Mutations in a minibinder against a putative FBD-associated F-box protein

The target is the putative FBD-associated F-box protein At1g05080 isoform X2, from Camelineae.

Target sequence: MITIGAGQKTAMVEIAVVWCSTIKFSRLRQCRISPQESDWMEPTIILLENAPELKHLIVDYTCTKQPENLPLSWNQPSFVPGCLSSQLETFEWEAYGGREEEEHFLAYVLANSNFLKTATISLGSSFSLEEKQMMIEGLKDIPKVSTEAKLVFDI

Starting binder sequence: MKTFEETFAEYSEQEREAILARWEFYREKGGEPDISLESFYNLQQKDGGLNFNEGIRAMAYKLEKEAQ

Predicted structure:
Amino acid sequence: MITIGAGQKTAMVEIAVVWCSTIKFSRLRQCRISPQESDWMEPTIILLENAPELKHLIVDYTCTKQPENLPLSWNQPSFVPGCLSSQLETFEWEAYGGREEEEHFLAYVLANSNFLKTATISLGSSFSLEEKQMMIEGLKDIPKVSTEAKLVFDI
Amino acid sequence: MKTFEETFAEYSEQEREAILARWEFYREKGGEPDISLESFYNLQQKDGGLNFNEGIRAMAYKLEKEAQ
Repeated sequence: MITIGAGQKTAMVEIAVVWCSTIKFSRLRQCRISPQESDWMEPTIILLENAPELKHLIVDYTCTKQPENLPLSWNQPSFVPGCLSSQLETFEWEAYGGREEEEHFLAYVLANSNFLKTATISLGSSFSLEEKQMMIEGLKDIPKVSTEAKLVFDI
Repeated sequence: MKTFEETFAEYSEQEREAILARWEFYREKGGEPDISLESFYNLQQKDGGLNFNEGIRAMAYKLEKEAQ
């Protein structure tokens, strides 16, 4: 008998994967992700594969209760969705939490978004000023494929 | 200029089913039980796109109803 999170969190992720993989979001230009109950990263990658016109992606933790308790897993895809490489113009992360998986996802977006104009990162309110400064220093080192893209920090 | 009916018909069957599922969920859980499909659709377009989590919840709700 396997009891490790397989029941409840797996079910919501499975629903999200089915939804994102069975629908072509052919006219979608903006997607806001507001994590509440499940890991959002895998289904988001699948959505990106099915959203060829997506220009704006927002990750919004501002209303998430206890975000450190929501599971994340990052498995870097071997492919790049076409909307990242050819369409995405803005990326926003509201209340960035600094988890390793969060940094990996952000790095993936920055490394693959050839036409990105702006990436805006607001840091979670629970961090001290010193912690925010250290986080910003680390984030500035992340490579961007779009060298003219502006990386903006909202403290 | 296309009518709503013409625009809606241009979506794939899968996309139309997803829009209808979001509309039904919104009517039942979003506090506007009398909103028309067209008004719902126009509201979502004014927001500039997809609320990802609301879409997932709408799909979960649809699957739960189909299992009854």

All structures and binding effects here are computed, and confirming them would take experiments.

The predicted effect of Y11H with F52H on binding is unfavorable. These mutations put histidine in place of two larger aromatic residues, one in a binder loop and one in helix 4. Neither the mutant nor the starting design can be placed reliably on the target, so contacts cannot explain the difference. The starting design remains the baseline.

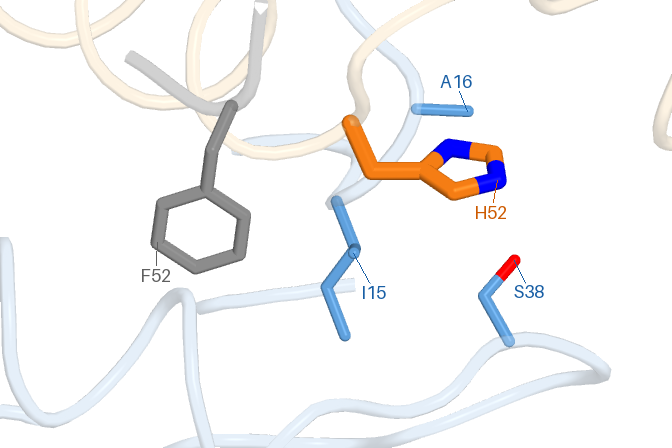
F52H near target I15, A16 and S38, with the old binder laid onto the new pose, the old side chain in gray, the new one in orange and target residues in blue. The close-ups each come from a single predicted structure, whose polar contacts are dashed; some don't hold up in repeat predictions, and the text doesn't count them.

Consider G49Y. It is predicted to help binding greatly. The binder now has a well-defined pose, in which Y49 on strand 1 rests against target Q30 and R32. Tyrosine probably helps by offering those long side chains a flat surface, and by holding a strand shape better than flexible glycine. This mutant becomes the baseline.

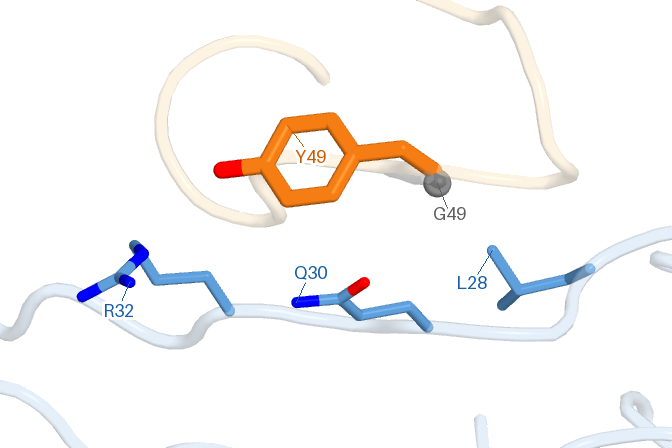
G49Y with target L28, Q30 and R32.

Put simply, E15K with Y49F is expected to make the binder stick much less tightly. In the baseline, E15 on helix 2 touches target F25 and hydrogen bonds to target S26, including its backbone, while Y49 lies against target Q30 and R32. The mutant has no dependable pose. Lysine cannot accept hydrogen bonds as glutamate does, and phenylalanine lacks the tyrosine hydroxyl, so either could contribute. Neither is kept.

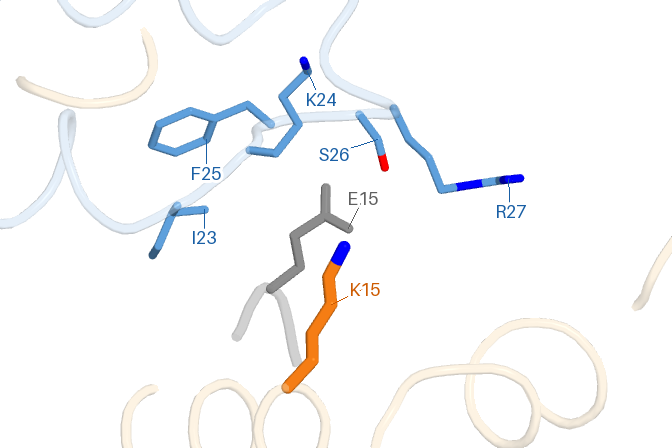
E15K laid onto the earlier pose, beside target K24, F25, S26 and R27.

There is reason to expect that N53M makes binding weaker. N53, on binder helix 4, touches target S34 and hydrogen bonds to its backbone. Methionine contacts target I33 and S34 but cannot replace that bond, and binder A60 also loses touch with target M12. The added nonpolar contact seems a poor trade, and N53 stays.

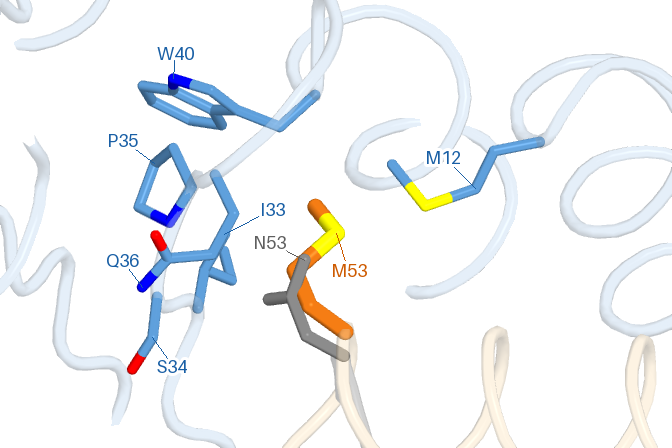
N53M among target M12, I33, S34, P35, Q36 and W40.

For L63I, the computed effect on binding is strongly unfavorable. L63 on helix 4 sits against target I15, and with isoleucine there the binder no longer docks convincingly. Isoleucine is the same size but branches closer to the backbone, which may suit both the helix and this contact less well. The baseline keeps L63.

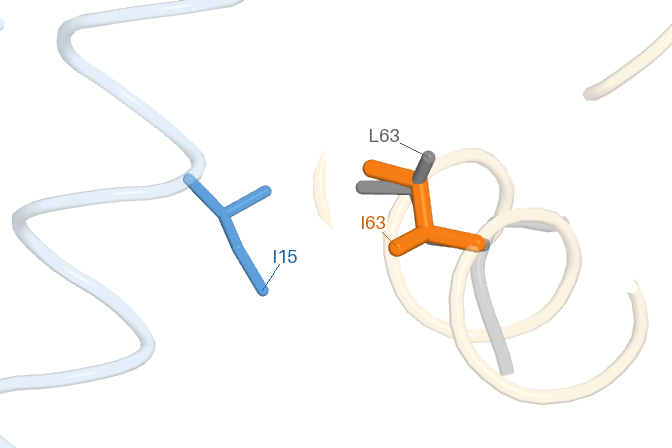
L63I laid onto the earlier pose, next to target I15.

Take A18I together with R57Q. The pair hurts predicted binding. On helix 2, A18 only grazes target W19 and I23, whereas isoleucine presses against both and reaches target F25. On helix 4, R57 has a marginal contact with target Q36, and glutamine has no lasting partner.

Elsewhere, binder S12 gains a hydrogen bond to the backbone of target K24, binder Q14 meets target I23, and binder D47 forms a salt bridge with target R27. However, binder L50 loses target W19 and binder F52 loses target C31. The new contacts may come at the cost of more valuable central packing, though the mutations cannot be judged separately. Both are dropped.

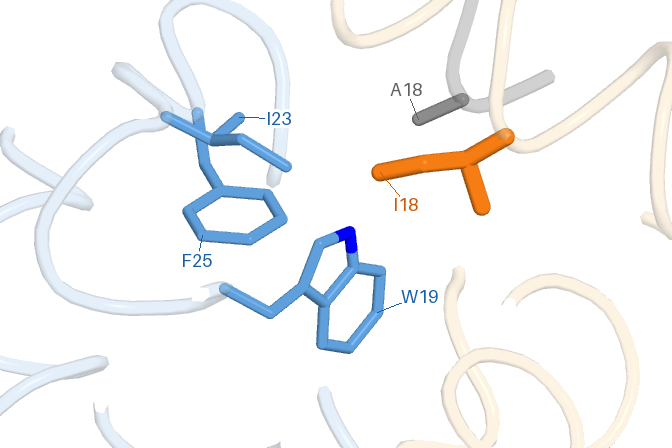
A18I with target W19, I23 and F25.

L50H with E64L makes the modelled binder hold the target far less tightly. L50 on strand 1 nestles against target W19, F25 and L28, while its backbone pairs with that of target Q30 and R32. E64 on helix 4 has no persistent target contact. The mutant lacks a reliable pose, plausibly because polar histidine suits the hydrophobic patch poorly, although E64L may contribute. The baseline is unchanged.

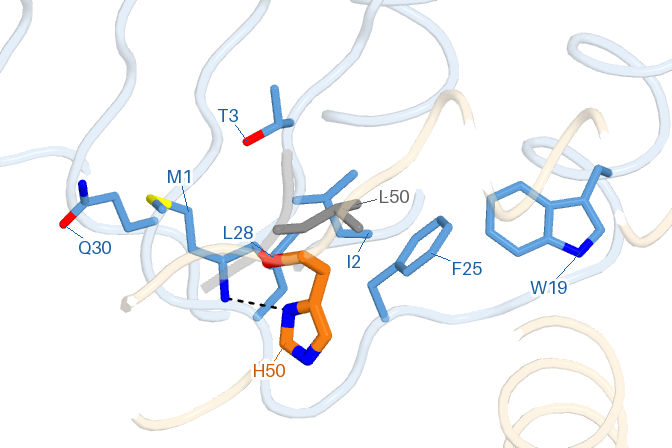
L50H with target residues including W19, F25, L28 and Q30.

N51Y can be expected to make binding much weaker. N51 on strand 1 only brushes target R32 and S34, yet the tyrosine mutant cannot be placed with confidence. Such light contacts do not explain so large an effect, though a bulky ring might crowd the neighboring backbone pairing. N51 is retained.

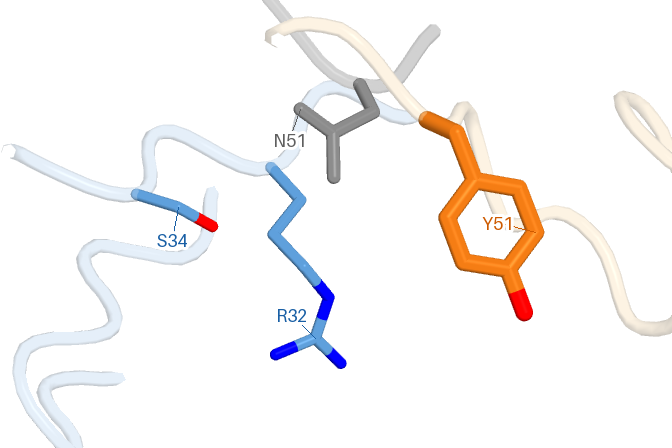
N51Y laid onto the earlier pose, beside target R32 and S34.

The modelled effect of F52L with M59Y on binding is favorable. Both sit on helix 4. F52 contacts target W19, C20, C31, I33, P43 and L47, and the smaller leucine keeps W19 and I33, along with the backbone hydrogen bond to target R32. M59 touches only target W19, while tyrosine spreads across target I15, V18 and W19. Binder N51 also gains a hydrogen bond to target S34. The benefit could come from wider coverage of the target helix, an easier fit at position 52, or both. The two mutations join the baseline.

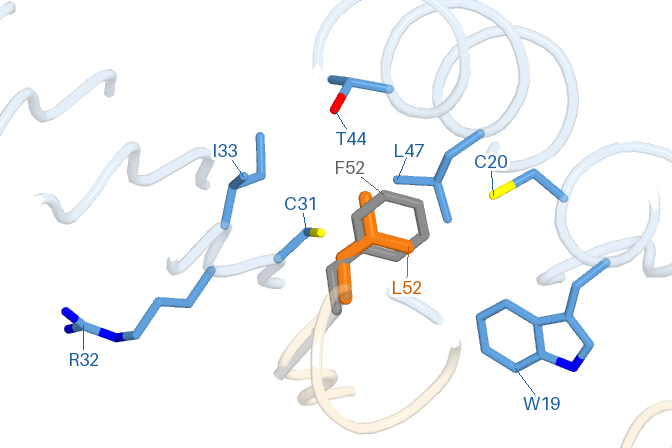
F52L among target W19, C20, C31, R32, I33, T44 and L47.

Consider L50V. It is predicted to hurt binding severely. L50 reaches from the binder strand to target W19, F25 and L28, and with valine there the binder finds no settled pose. Valine is still hydrophobic and generally suits strands, so the likely problem is that it is too short to fill this patch. Leucine stays.

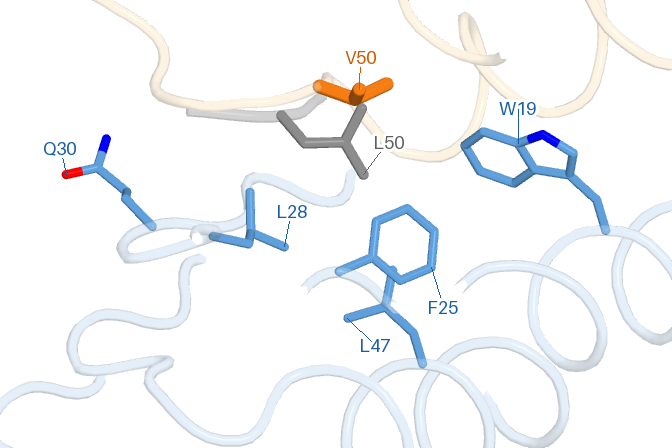
L50V with target W19, F25, L28, Q30 and L47.

In short, R22Q with Q45I is predicted to make the binder stick more tightly. R22 on helix 2 has no stable target contact, and glutamine there only skims target W19. Position 45 on helix 3 makes no lasting contact as either residue. The contacts offer little explanation, and the effect may lie within the binder's own fold. Both mutations are carried forward.

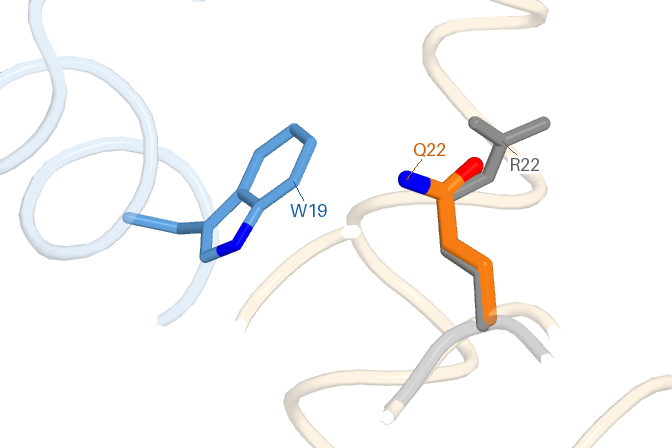
R22Q near target W19.

Y11K with A18I is expected to weaken binding greatly. Y11, in a binder loop, leans on target R27, a contact that lysine does not maintain. A18 on helix 2 meets target W19, and isoleucine adds target I23. Meanwhile, binder E10 loses its salt bridge with target R27, and binder E15 loses both its contact with target K24 and its hydrogen bond to the backbone of target S26. Lysine may be repelled by the arginine, or the bulkier isoleucine may shift helix 2 away from its polar partners. Neither mutation is kept.

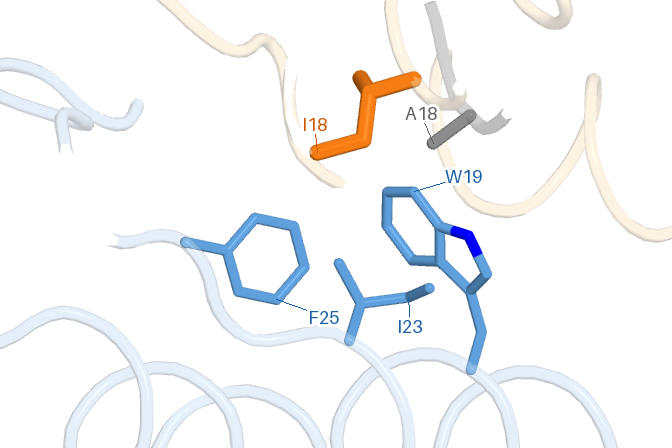
A18I beside target W19, I23 and F25.

On the current baseline, the computed effect of E15K with Y49F is again strongly unfavorable. This time the mutant has a pose to inspect. F49 lies against target Q30 and R32, as tyrosine does. K15, however, only grazes target I23 and F25, giving up the glutamate's contact with target K24 and its hydrogen bonds to target S26. This suggests that E15K is the costlier change, especially as it puts a positive charge near target K24 and R27, but no mutant tests it alone. E15 and Y49 remain.

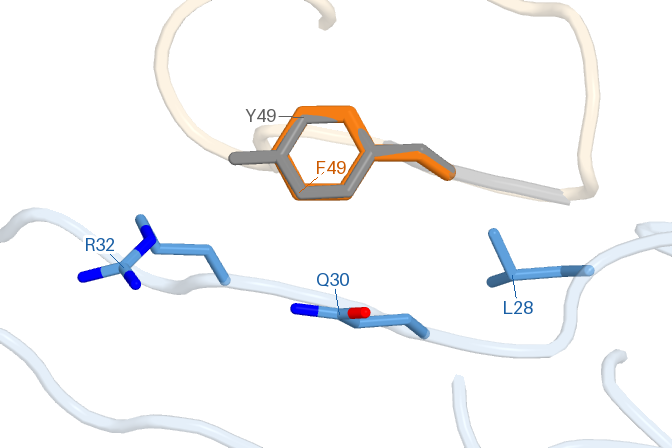
Y49F with target L28, Q30 and R32.

Take L52Q. It greatly hurts predicted binding. In the baseline, L52 on helix 4 sits among target W19, I33 and L47, with its backbone bonded to that of target R32. The mutant has no convincing placement. Glutamine is similar in size, but burying its polar amide among these nonpolar side chains is probably costly. L52 is retained.

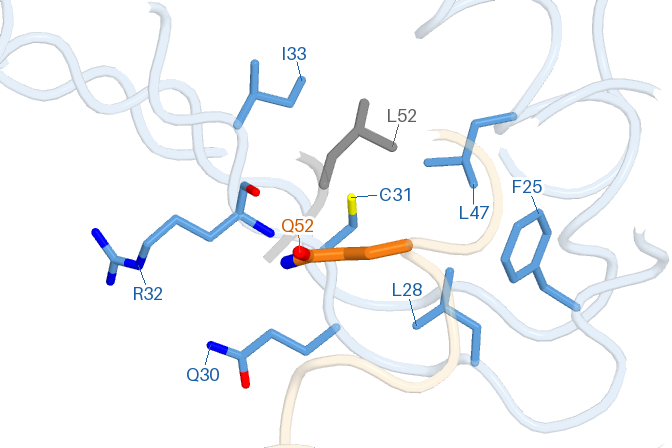
L52Q laid onto the earlier pose, among target F25, L28, C31, R32, I33 and L47.

Put simply, G55E makes the modelled binder stick far less tightly. G55 on helix 4 makes only glancing contact with target W19, and the glutamate mutant cannot be positioned reliably. Having no side chain may be what lets the helix lie close to the tryptophan, whereas glutamate brings both bulk and charge. The baseline keeps glycine.

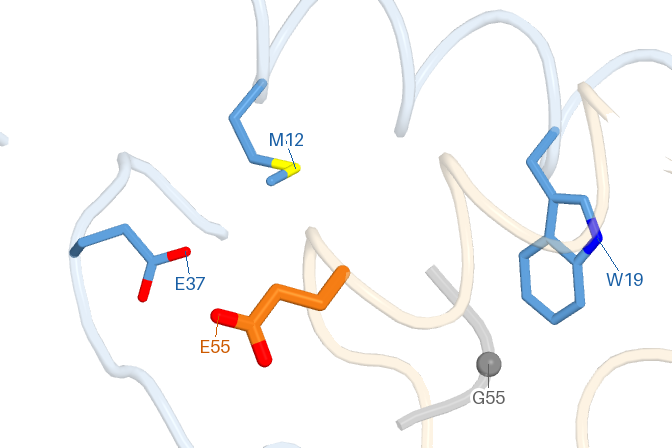
G55E laid onto the earlier pose, near target M12, W19 and E37.

There is reason to expect that E10Y with L52F makes binding weaker. E10 on helix 1 forms a salt bridge with target R27, which uncharged tyrosine merely brushes. Restoring phenylalanine at position 52 keeps the leucine's contacts and adds target C20, C31, P43 and T44, but binder N51 loses its hydrogen bond to target S34. That bond also appears when F52L and M59Y are introduced, hinting that the larger ring disturbs the adjacent strand. The extra packing apparently does not make up for the lost polar contacts, and both mutations are dropped.

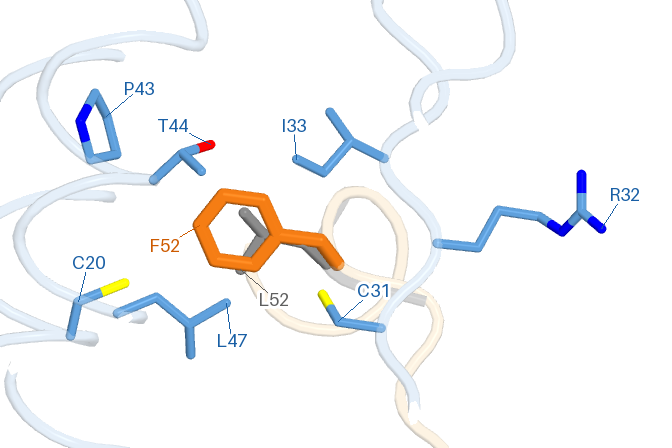
L52F among target C20, C31, R32, I33, P43, T44 and L47.

For Y11L with G55I, the predicted effect on binding is strongly unfavorable. In the baseline, the loop residue Y11 rests on target R27 and G55 skims target W19, while the mutant has no dependable pose. Leucine lacks an aromatic face for the arginine, and isoleucine may crowd the tryptophan. Crowding would agree with G55E, though either mutation could be responsible here. The baseline is unchanged.

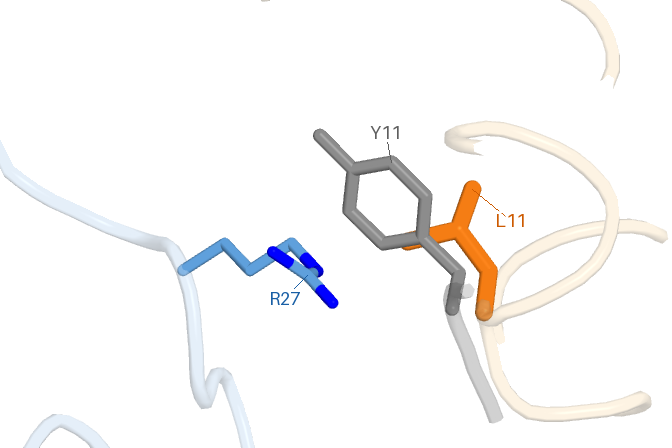
Y11L laid onto the earlier pose, next to target R27.

Consider L50W with N51D, both on strand 1. The pair is predicted to hurt binding badly. Tryptophan preserves the backbone pairing with target Q30 and R32 and still touches target W19 and L28, but it loses the leucine's contact with target F25. Aspartate gives up the asparagine's hydrogen bond to target S34 and only grazes target R32 and S34. The large ring may fit the patch poorly, and the aspartate side chain cannot donate a hydrogen bond as an amide can. Neither is carried forward.

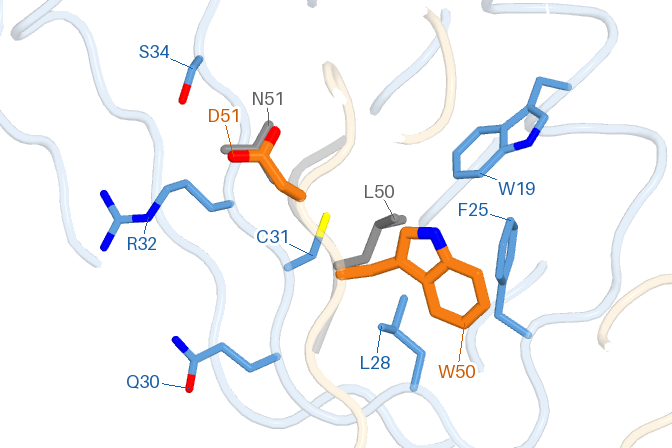
L50W and N51D with target W19, F25, L28, Q30, C31, R32 and S34.

The best design overall carries R22Q, Q45I, G49Y, F52L and M59Y. It has a confidently modelled interface and is predicted to bind far better than the starting design.

Final binder sequence: MKTFEETFAEYSEQEREAILAQWEFYREKGGEPDISLESFYNLQIKDGYLNLNEGIRAYAYKLEKEAQ

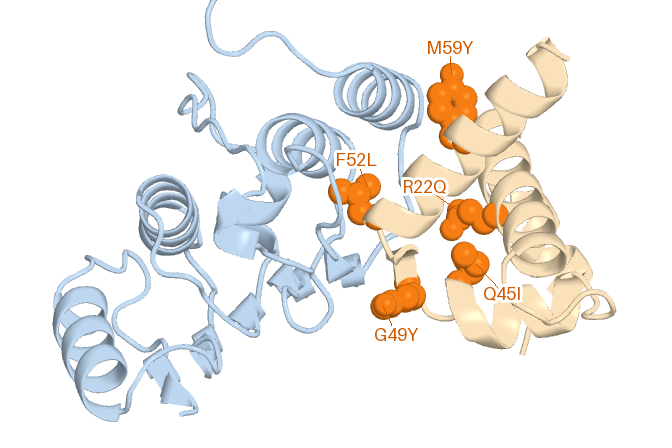
The whole final complex, with the target in pale blue, the binder in pale orange and the side chains that differ from the start as orange spheres.

The predictions favor a binder whose residues 48 to 52 pair, backbone to backbone, with target R29, Q30 and R32. Along this stretch they favor tyrosine at 49 against target Q30 and R32, leucine at 50 against target W19, F25 and L28, and a hydrophobic residue at 52, with leucine in the best combination. Asparagines at 51 and 53 supply hydrogen bonds to target S34.

Binder helix 4 covers the target helix from M12 to W19 through I56, Y59 and A60, and the models prefer glycine at 55 and leucine at 63 over the replacements tried. The target loop from K24 to R27 is met by acidic side chains at binder positions 10 and 15 and an aromatic one at 11. Binder Q22 and I45 are favored as a pair, with no clear role at the interface.

The predictions argue against a shorter side chain at 50, a polar one at 52, bulk at 51 or 55, and loss of the hydrogen bond at 53. With less certainty, because they occur only in double mutants, they also disfavor lysine at 11 or 15, isoleucine at 18, and histidine or tryptophan at 50. Added contacts do not improve predicted binding in the mutants that give up existing hydrogen bonds or central packing along the strand in exchange.